Designing a nanobody against a DUF3006 domain-containing protein

Our target was a DUF3006 domain-containing protein from Eubacteriales, possibly a single domain of it: MEVIKDCQSHVVCFVDAKTGLLESKYKKQITRMVIPIGSEITIIRDETQTVIKRISESAFEVLSSLAAA

Our starting binder was this 125-residue nanobody: QVQLVESGGGSVQAGGSLRLSCAASGYTSSIRAMGWFRQAPGKEREGVAALNTRGHILYYADSVKGRFTVSLDNAKNTVYLQMNSLKPEDTALYYCAATSRRSIASLSVSDYDYWGQGTQVTVSA

The predicted pose of the binder on its target:
Amino acid sequence: MEVIKDCQSHVVCFVDAKTGLLESKYKKQITRMVIPIGSEITIIRDETQTVIKRISESAFEVLSSLAAA
Amino acid sequence: QVQLVESGGGSVQAGGSLRLSCAASGYTSSIRAMGWFRQAPGKEREGVAALNTRGHILYYADSVKGRFTVSLDNAKNTVYLQMNSLKPEDTALYYCAATSRRSIASLSVSDYDYWGQGTQVTVSA
């Protein structure tokens, strides 16, 4: 699995591009899901939001920005 | 010790296209990610686009989404930035960057170890 960071260099999740598996850990909570090609998830934390889209059988696209206060 | 050399900058009218190239040399087998940053006069250096060398994770700034495409040719150790629909606001010195770290940030300057000298892109109205 490969790490995805937000625009403040904080880890937001781990993904496997081949399977589409996404694992997000936050405090005591672990979320696991498989992201279909063409689908996206948004992870919103304290000061950032990060959109993670599975664009193919081999790749995720990441957009991260500061969230509104 | 990695050296990065950018090319492909120039002047273009708004709506035009440019393609930047950045060739890596030296200890290139250690490179885990490459990307593009830019700095306009009086502004801080900001991330534009980056990808890991596996091509599995691609990062884009909101301001360039849908207009710019980052890609990597691992056989040539060369990262590209295809810039379409250019705007005057894209005018900047564009830097190539690379890192040997296992974990990369999305577009954080602090996560990159190696930097090129930059190539100027000027977009006139």

Residues were numbered sequentially along each chain, without an antibody scheme. All structures and binding outcomes here came from computation, not measurement.

The site lay mostly on strands, around target residues 2 to 5 and 58 to 65. The binder's Asn52 and His56, in CDR2, hydrogen-bonded to target Glu2. His56, Leu58 and framework Tyr60 paired backbone to backbone with target Phe60 and Val62, while CDR3 reached target Lys5 and Ser9. Each design was built on and compared with the best so far, the baseline. Mutations always refer to the binder.

Design 1. The p.Arg54His, p.Ser103Trp variant was predicted to reduce affinity sharply. In CDR2, Arg54 had only grazed target Glu2, while Ser103 in CDR3 had hydrogen-bonded to target Lys5. The variant could not be placed reliably on the target. Losing a positive charge near Glu2 or adding bulk near Lys5 could have been responsible.

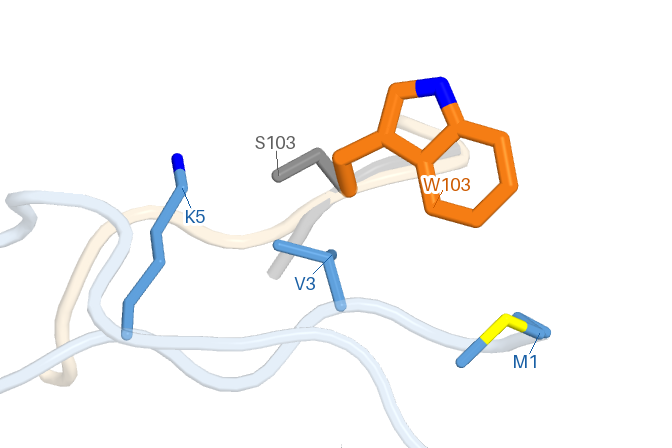
Here p.Ser103Trp is overlaid on the earlier pose near Met1, Val3 and Lys5, with the old side chain gray, the new one orange and target residues blue. Throughout, dashed lines are the polar contacts of just the one model drawn; the text goes by what most predictions agree on, which may be fewer bonds.

Design 2. Next came p.Ser103Phe, p.Ile104Glu and p.Asp111Met in CDR3, which seemed to hurt predicted binding. Phe103 lost the hydrogen bond to target Lys5, and Met111 lost both the salt bridge to Lys5 and the hydrogen bond to Ser9. Glu104 rested on target Val3 but approached the like-charged Glu2. The loop had probably given up useful polar partners.

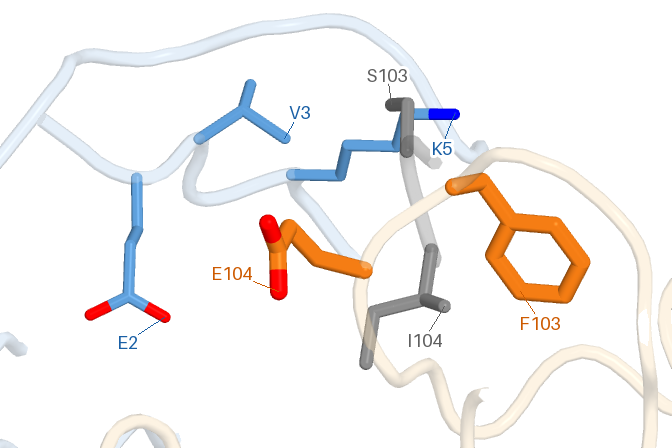
Mutations p.Ile104Glu and p.Ser103Phe are shown with target Glu2, Val3 and Lys5.

Design 3. We tried p.His56Met and p.Tyr59Glu in CDR2, and modelled binding dropped steeply. His56 had lain against target Glu2 and Ala17, and Tyr59 against Val62. No dependable pose emerged, but a carboxylate would plausibly make a poor neighbor for that valine.

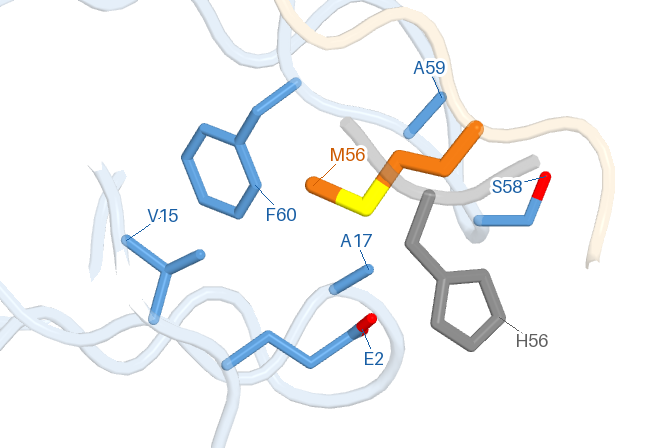
Mutation p.His56Met is overlaid on the earlier pose, near target Glu2, Ala17 and Phe60.

Design 4. In the computed complex, p.Asn52Ser with p.Tyr59Val was a strongly affinity-reducing change. Yet Ser52 still hydrogen-bonded to target Glu2, Val59 still met Val62, and the binder's Ile57 and Ile104 gained packing on Glu2 and Lys5, respectively. The contacts did not explain the loss.

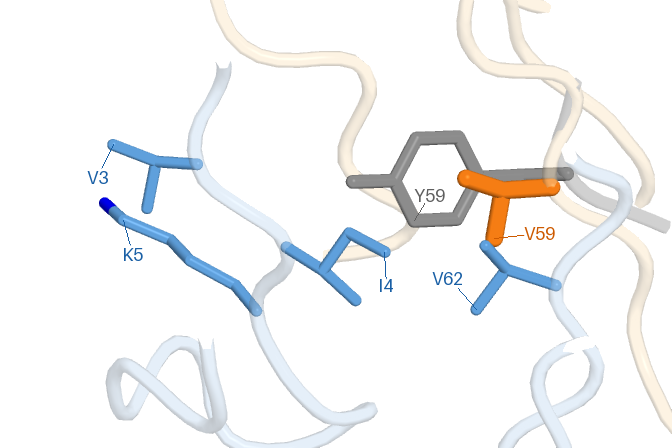
Mutation p.Tyr59Val is shown with target Ile4, Lys5 and Val62.

Design 5. The combination of p.Leu58Ile, p.Tyr59Lys and p.Ala105Val appeared to hurt predicted binding badly, leaving no credible pose. Leu58 had paired with the backbone of target Phe60 and Val62, whereas Ala105 in CDR3 had no stable partner. Branching near the paired backbone, or a charge beside Val62, may have disturbed the fit.

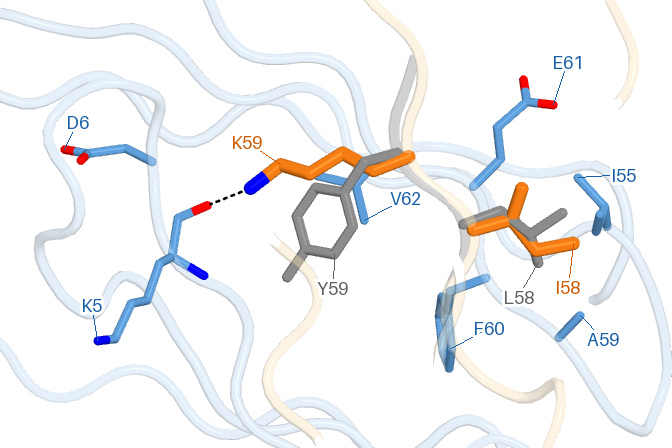
Mutations p.Leu58Ile and p.Tyr59Lys are shown with target Lys5, Phe60 and Val62.

Design 6. With p.His56Ser, p.Tyr59Val and p.Ile104Val, modelled binding held about steady, and the baseline stayed. Ser56 kept the backbone bond to target Phe60 but lost histidine's contacts with Glu2 and Ala17. Val59 still packed against target Val62, and Val104 made no lasting contact. The binder's Arg54 gained a salt bridge to Glu2 and Ile57 packed against it, perhaps compensating. Val59 was evidently tolerable here, which cast suspicion on Ser52 in design 4.

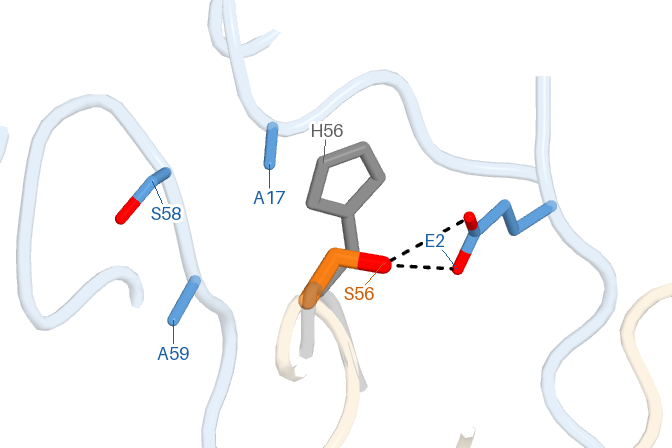
Mutation p.His56Ser is shown with target Glu2, Ala17, Ser58 and Ala59.

Design 7. The p.Tyr59Leu, p.Ile104Asp, p.Asp111Glu variant was predicted to enhance affinity, and it became the baseline. Leu59 kept the contact with target Val62. Where Ile104 had only brushed target Val3 and Lys5, Asp104 packed against both and formed a salt bridge with Lys5. Glu111 preserved the bonds to Lys5 and Ser9, so two acids now shared that lysine. The binder's Arg54 also packed and paired its charge with target Glu2, and Tyr60 added a backbone bond to Ser64. Better charge matching was a likely contributor, though no mutation was tested alone.

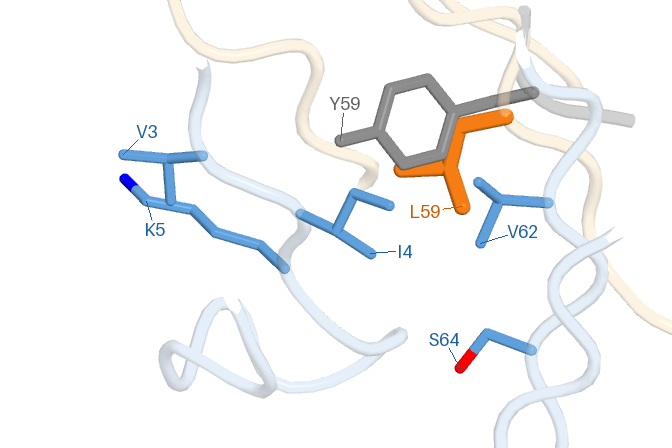
Mutation p.Tyr59Leu is shown with target Lys5, Val62 and Ser64.

Design 8. Together, p.His56Gly, p.Leu58Lys and p.Asp104Val seemed to damage predicted binding severely, and the binder's position became uncertain. Glycine could have loosened the stretch of CDR2 that paired with target Phe60, and lysine put a charge into that same stretch. Valine could not replace Asp104's salt bridge to target Lys5.

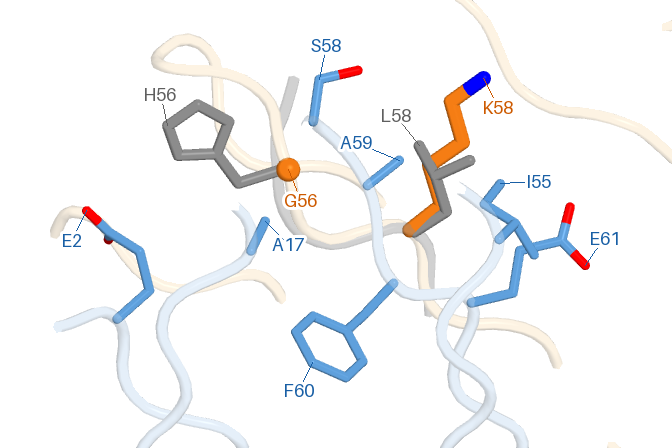
Mutations p.His56Gly and p.Leu58Lys are shown with target Glu2, Ala17, Ala59 and Phe60.

Design 9. We tried p.Asp104Trp and p.Glu111Lys, and computed binding fell sharply, with no trustworthy pose. Both acids that had paired with target Lys5 were gone, replaced by a bulky ring and a positive charge. Lost attraction and added repulsion offered a natural explanation.

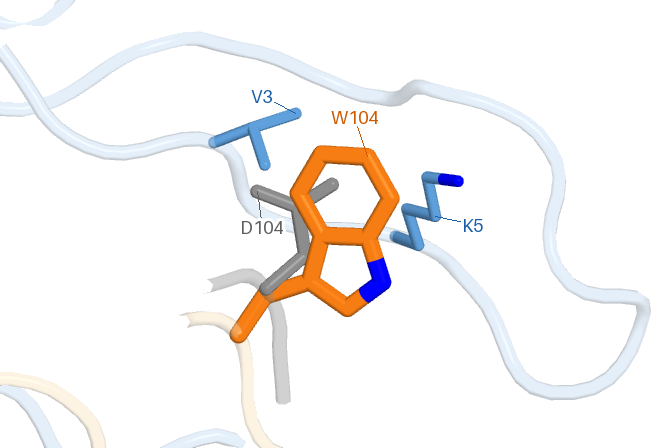
Mutation p.Asp104Trp is shown with target Val3 and Lys5.

Design 10. The p.His56Asn, p.Leu59Tyr, p.Ser106Ile variant was expected to have much lower affinity, and its placement was unresolved. It removed the ring beside target Glu2 and Ala17 and restored the larger residue at Val62. It also took away the CDR3 hydroxyl that had bonded to target Ser9. The blame could not be divided.

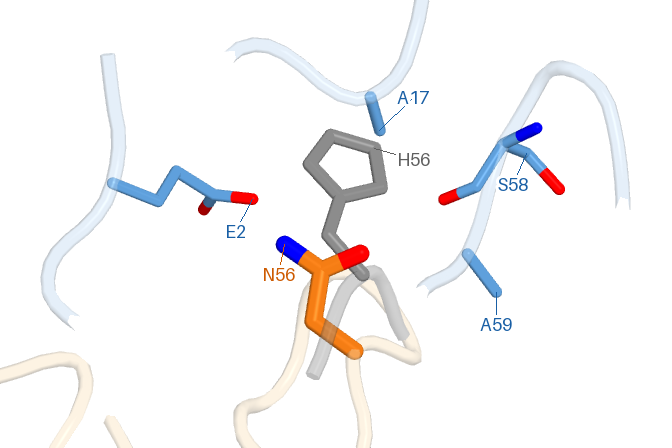
Mutation p.His56Asn is overlaid on the earlier pose, near target Glu2, Ala17 and Ser58.

Design 11. Pairing p.Leu59Tyr with p.Asp104Val looked very harmful to predicted binding. The binder shifted, leaving Tyr59 just grazing target Leu66 and Val104 just grazing Val62. The salt bridges from binder 104 to Lys5 and from Arg54 to Glu2 disappeared, as did Tyr60's backbone bond to Ser64. Leu59 and Asp104 may therefore have helped hold the baseline in register.

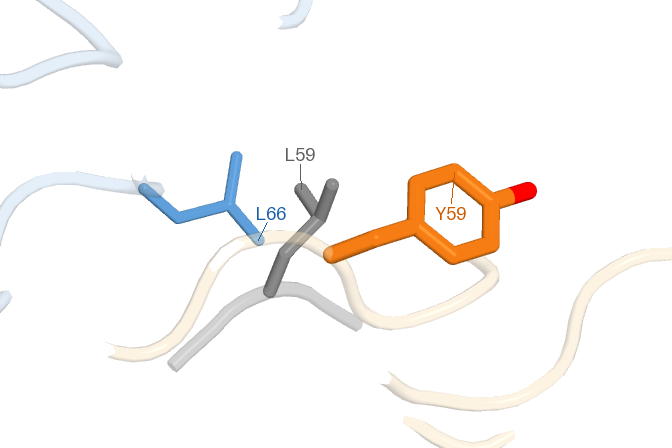
Mutation p.Leu59Tyr is shown near target Leu66, with the old binder overlaid on the new pose.

Design 12. With p.Gly55Leu, p.Ile57Leu and p.Leu58Val in CDR2, modelled binding dropped a long way. Leu55, like the glycine, scarcely reached target Ser58 and Ala59. Leu57 kept Ile4 and added Glu2, and Val58 kept its backbone bonds. Farther off, the binder's Ser108 gained a bond to target Ser9, but Arg54 stopped packing against Glu2 and framework Asp62 released Ser64 and Ser65. A reshaped CDR2 may have loosened the far end of the strand pairing.

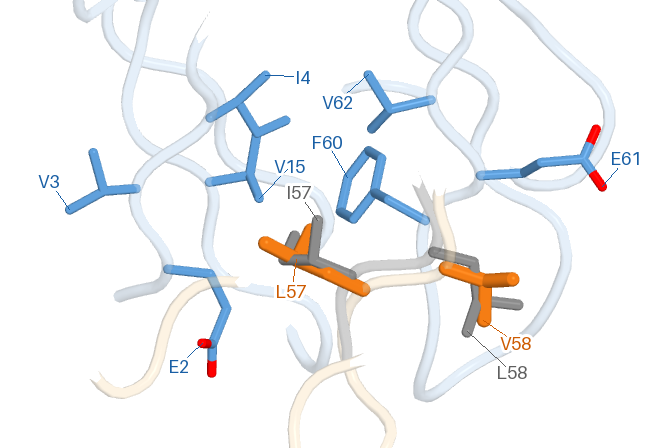
Mutations p.Ile57Leu and p.Leu58Val are shown with target Glu2, Ile4, Phe60 and Val62.

Design 13. In the model, p.Arg54His with p.Ile57Leu was a markedly affinity-reducing change. His54 offered target Glu2 a hydrogen bond in place of a salt bridge, while Leu57 again touched Glu2 and Ile4. The binder's Tyr60 and Asp62 lost their backbone bonds to target Ser64, and Ser108 replaced Ser106 at Ser9. Both mutations had appeared in earlier large losses, so both remained suspects.

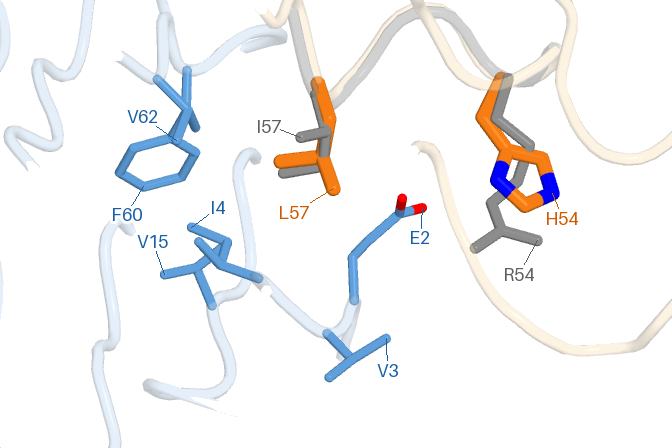
Mutations p.Ile57Leu and p.Arg54His are shown with target Glu2, Ile4 and Val15.

Design 14. The pair p.His56Arg and p.Leu59Lys seemed to weaken predicted binding greatly. Arg56 packed against target Glu2 without forming a salt bridge, lost Ala17 and bonded to the Ser58 backbone. Lys59 still lay on target Val62 and reached the Lys5 backbone. These new bonds apparently did not offset the loss of the framework's hold on target Ser64 and Ser65.

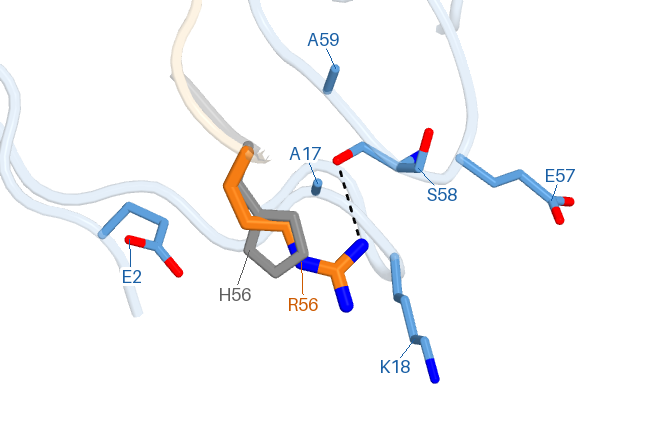
Mutation p.His56Arg is shown with target Glu2, Ala17 and Ser58.

Design 15. We tried p.Leu59Asn and p.Glu111Asp, and computed binding declined. Asn59 still met target Val62, but Asp111 lost the Lys5 salt bridge and only skimmed Ser9. The framework contacts with target Ser64 and Ser65 were again lost. Aspartate had reached both Lys5 and Ser9 in the starting binder, so its shorter length probably mattered only in this context.

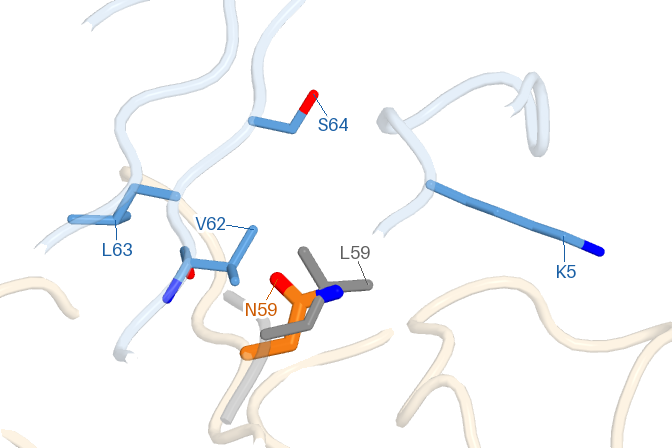
Mutation p.Leu59Asn is shown with target Lys5, Val62 and Ser64.

Design 16. The p.His56Phe, p.Ile57Met variant was predicted to lose much of its affinity, and no convincing complex formed. Phenylalanine kept a ring but could not hydrogen-bond to target Glu2, while flexible methionine replaced the branched side chain against Ile4. Either might have unsettled CDR2.

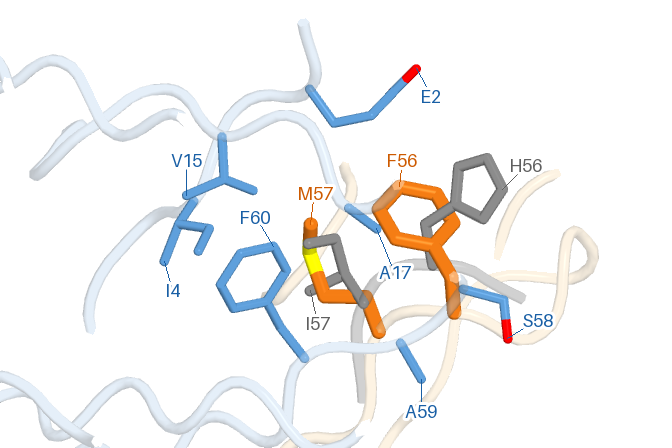
Mutations p.His56Phe and p.Ile57Met are shown with target Glu2, Ile4 and Ala17.

Design 17. Combining p.Leu58Phe with p.Thr99Asp seemed to help predicted binding, and this became the baseline. Phe58 kept the backbone bonds to target Phe60 and Val62 and added packing against Ala59. The binder's His56 switched its hydrogen bond from Glu2 to the Ser58 backbone, and Ile57 gained packing on Glu2 as Arg54 lost it. Position 99 in CDR3 had no steady target contact before or after. The new ring was the more visible explanation, but an indirect effect of Asp99 could not be excluded.

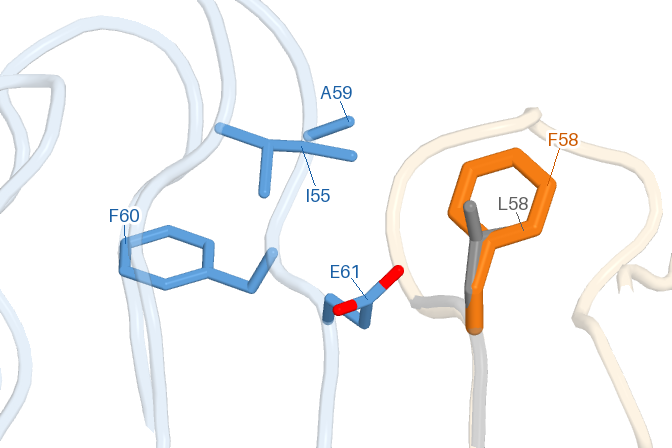
Mutation p.Leu58Phe is shown with target Ile55, Ala59, Phe60 and Glu61.

Design 17 was the best overall, with a confidently modelled interface and far better predicted binding than the start. It carried p.Leu58Phe, p.Tyr59Leu, p.Thr99Asp, p.Ile104Asp and p.Asp111Glu.

Its sequence was: QVQLVESGGGSVQAGGSLRLSCAASGYTSSIRAMGWFRQAPGKEREGVAALNTRGHIFLYADSVKGRFTVSLDNAKNTVYLQMNSLKPEDTALYYCAADSRRSDASLSVSEYDYWGQGTQVTVSA

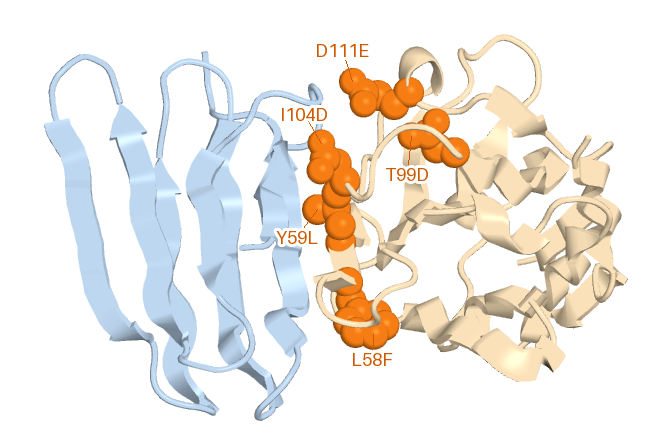
The final complex is shown with the target pale blue, the binder pale orange and side chains that differ from the start as orange spheres.

So what did this target want? The predictions favored a binder whose residues 56 to 62 paired backbone to backbone with target Phe60, Val62 and Ser64. Along that strand they favored hydrophobic side chains: Ile57 against Ile4, Phe58 against Ala59 and Leu59 against Val62. Around target Glu2 they favored polar Asn52, positive Arg54 and the ring of His56, although Ser56 was tolerated in one combination. Target Lys5 was best served by the acids Asp104 and Glu111, and Ser9 by Glu111 and the hydroxyl of Ser106. The binder's Arg102 remained near the like-charged Lys5, and no design altered it.

The predictions disfavored designs that stripped the acids from around Lys5, put bulky aromatics at binder position 103, placed a charge at 59, or replaced Arg54 or Ile57. Because mutations always came in groups, these preferences were inferences. Extra local contacts often accompanied poorer predictions, while both gains combined matched charges with an intact strand pairing.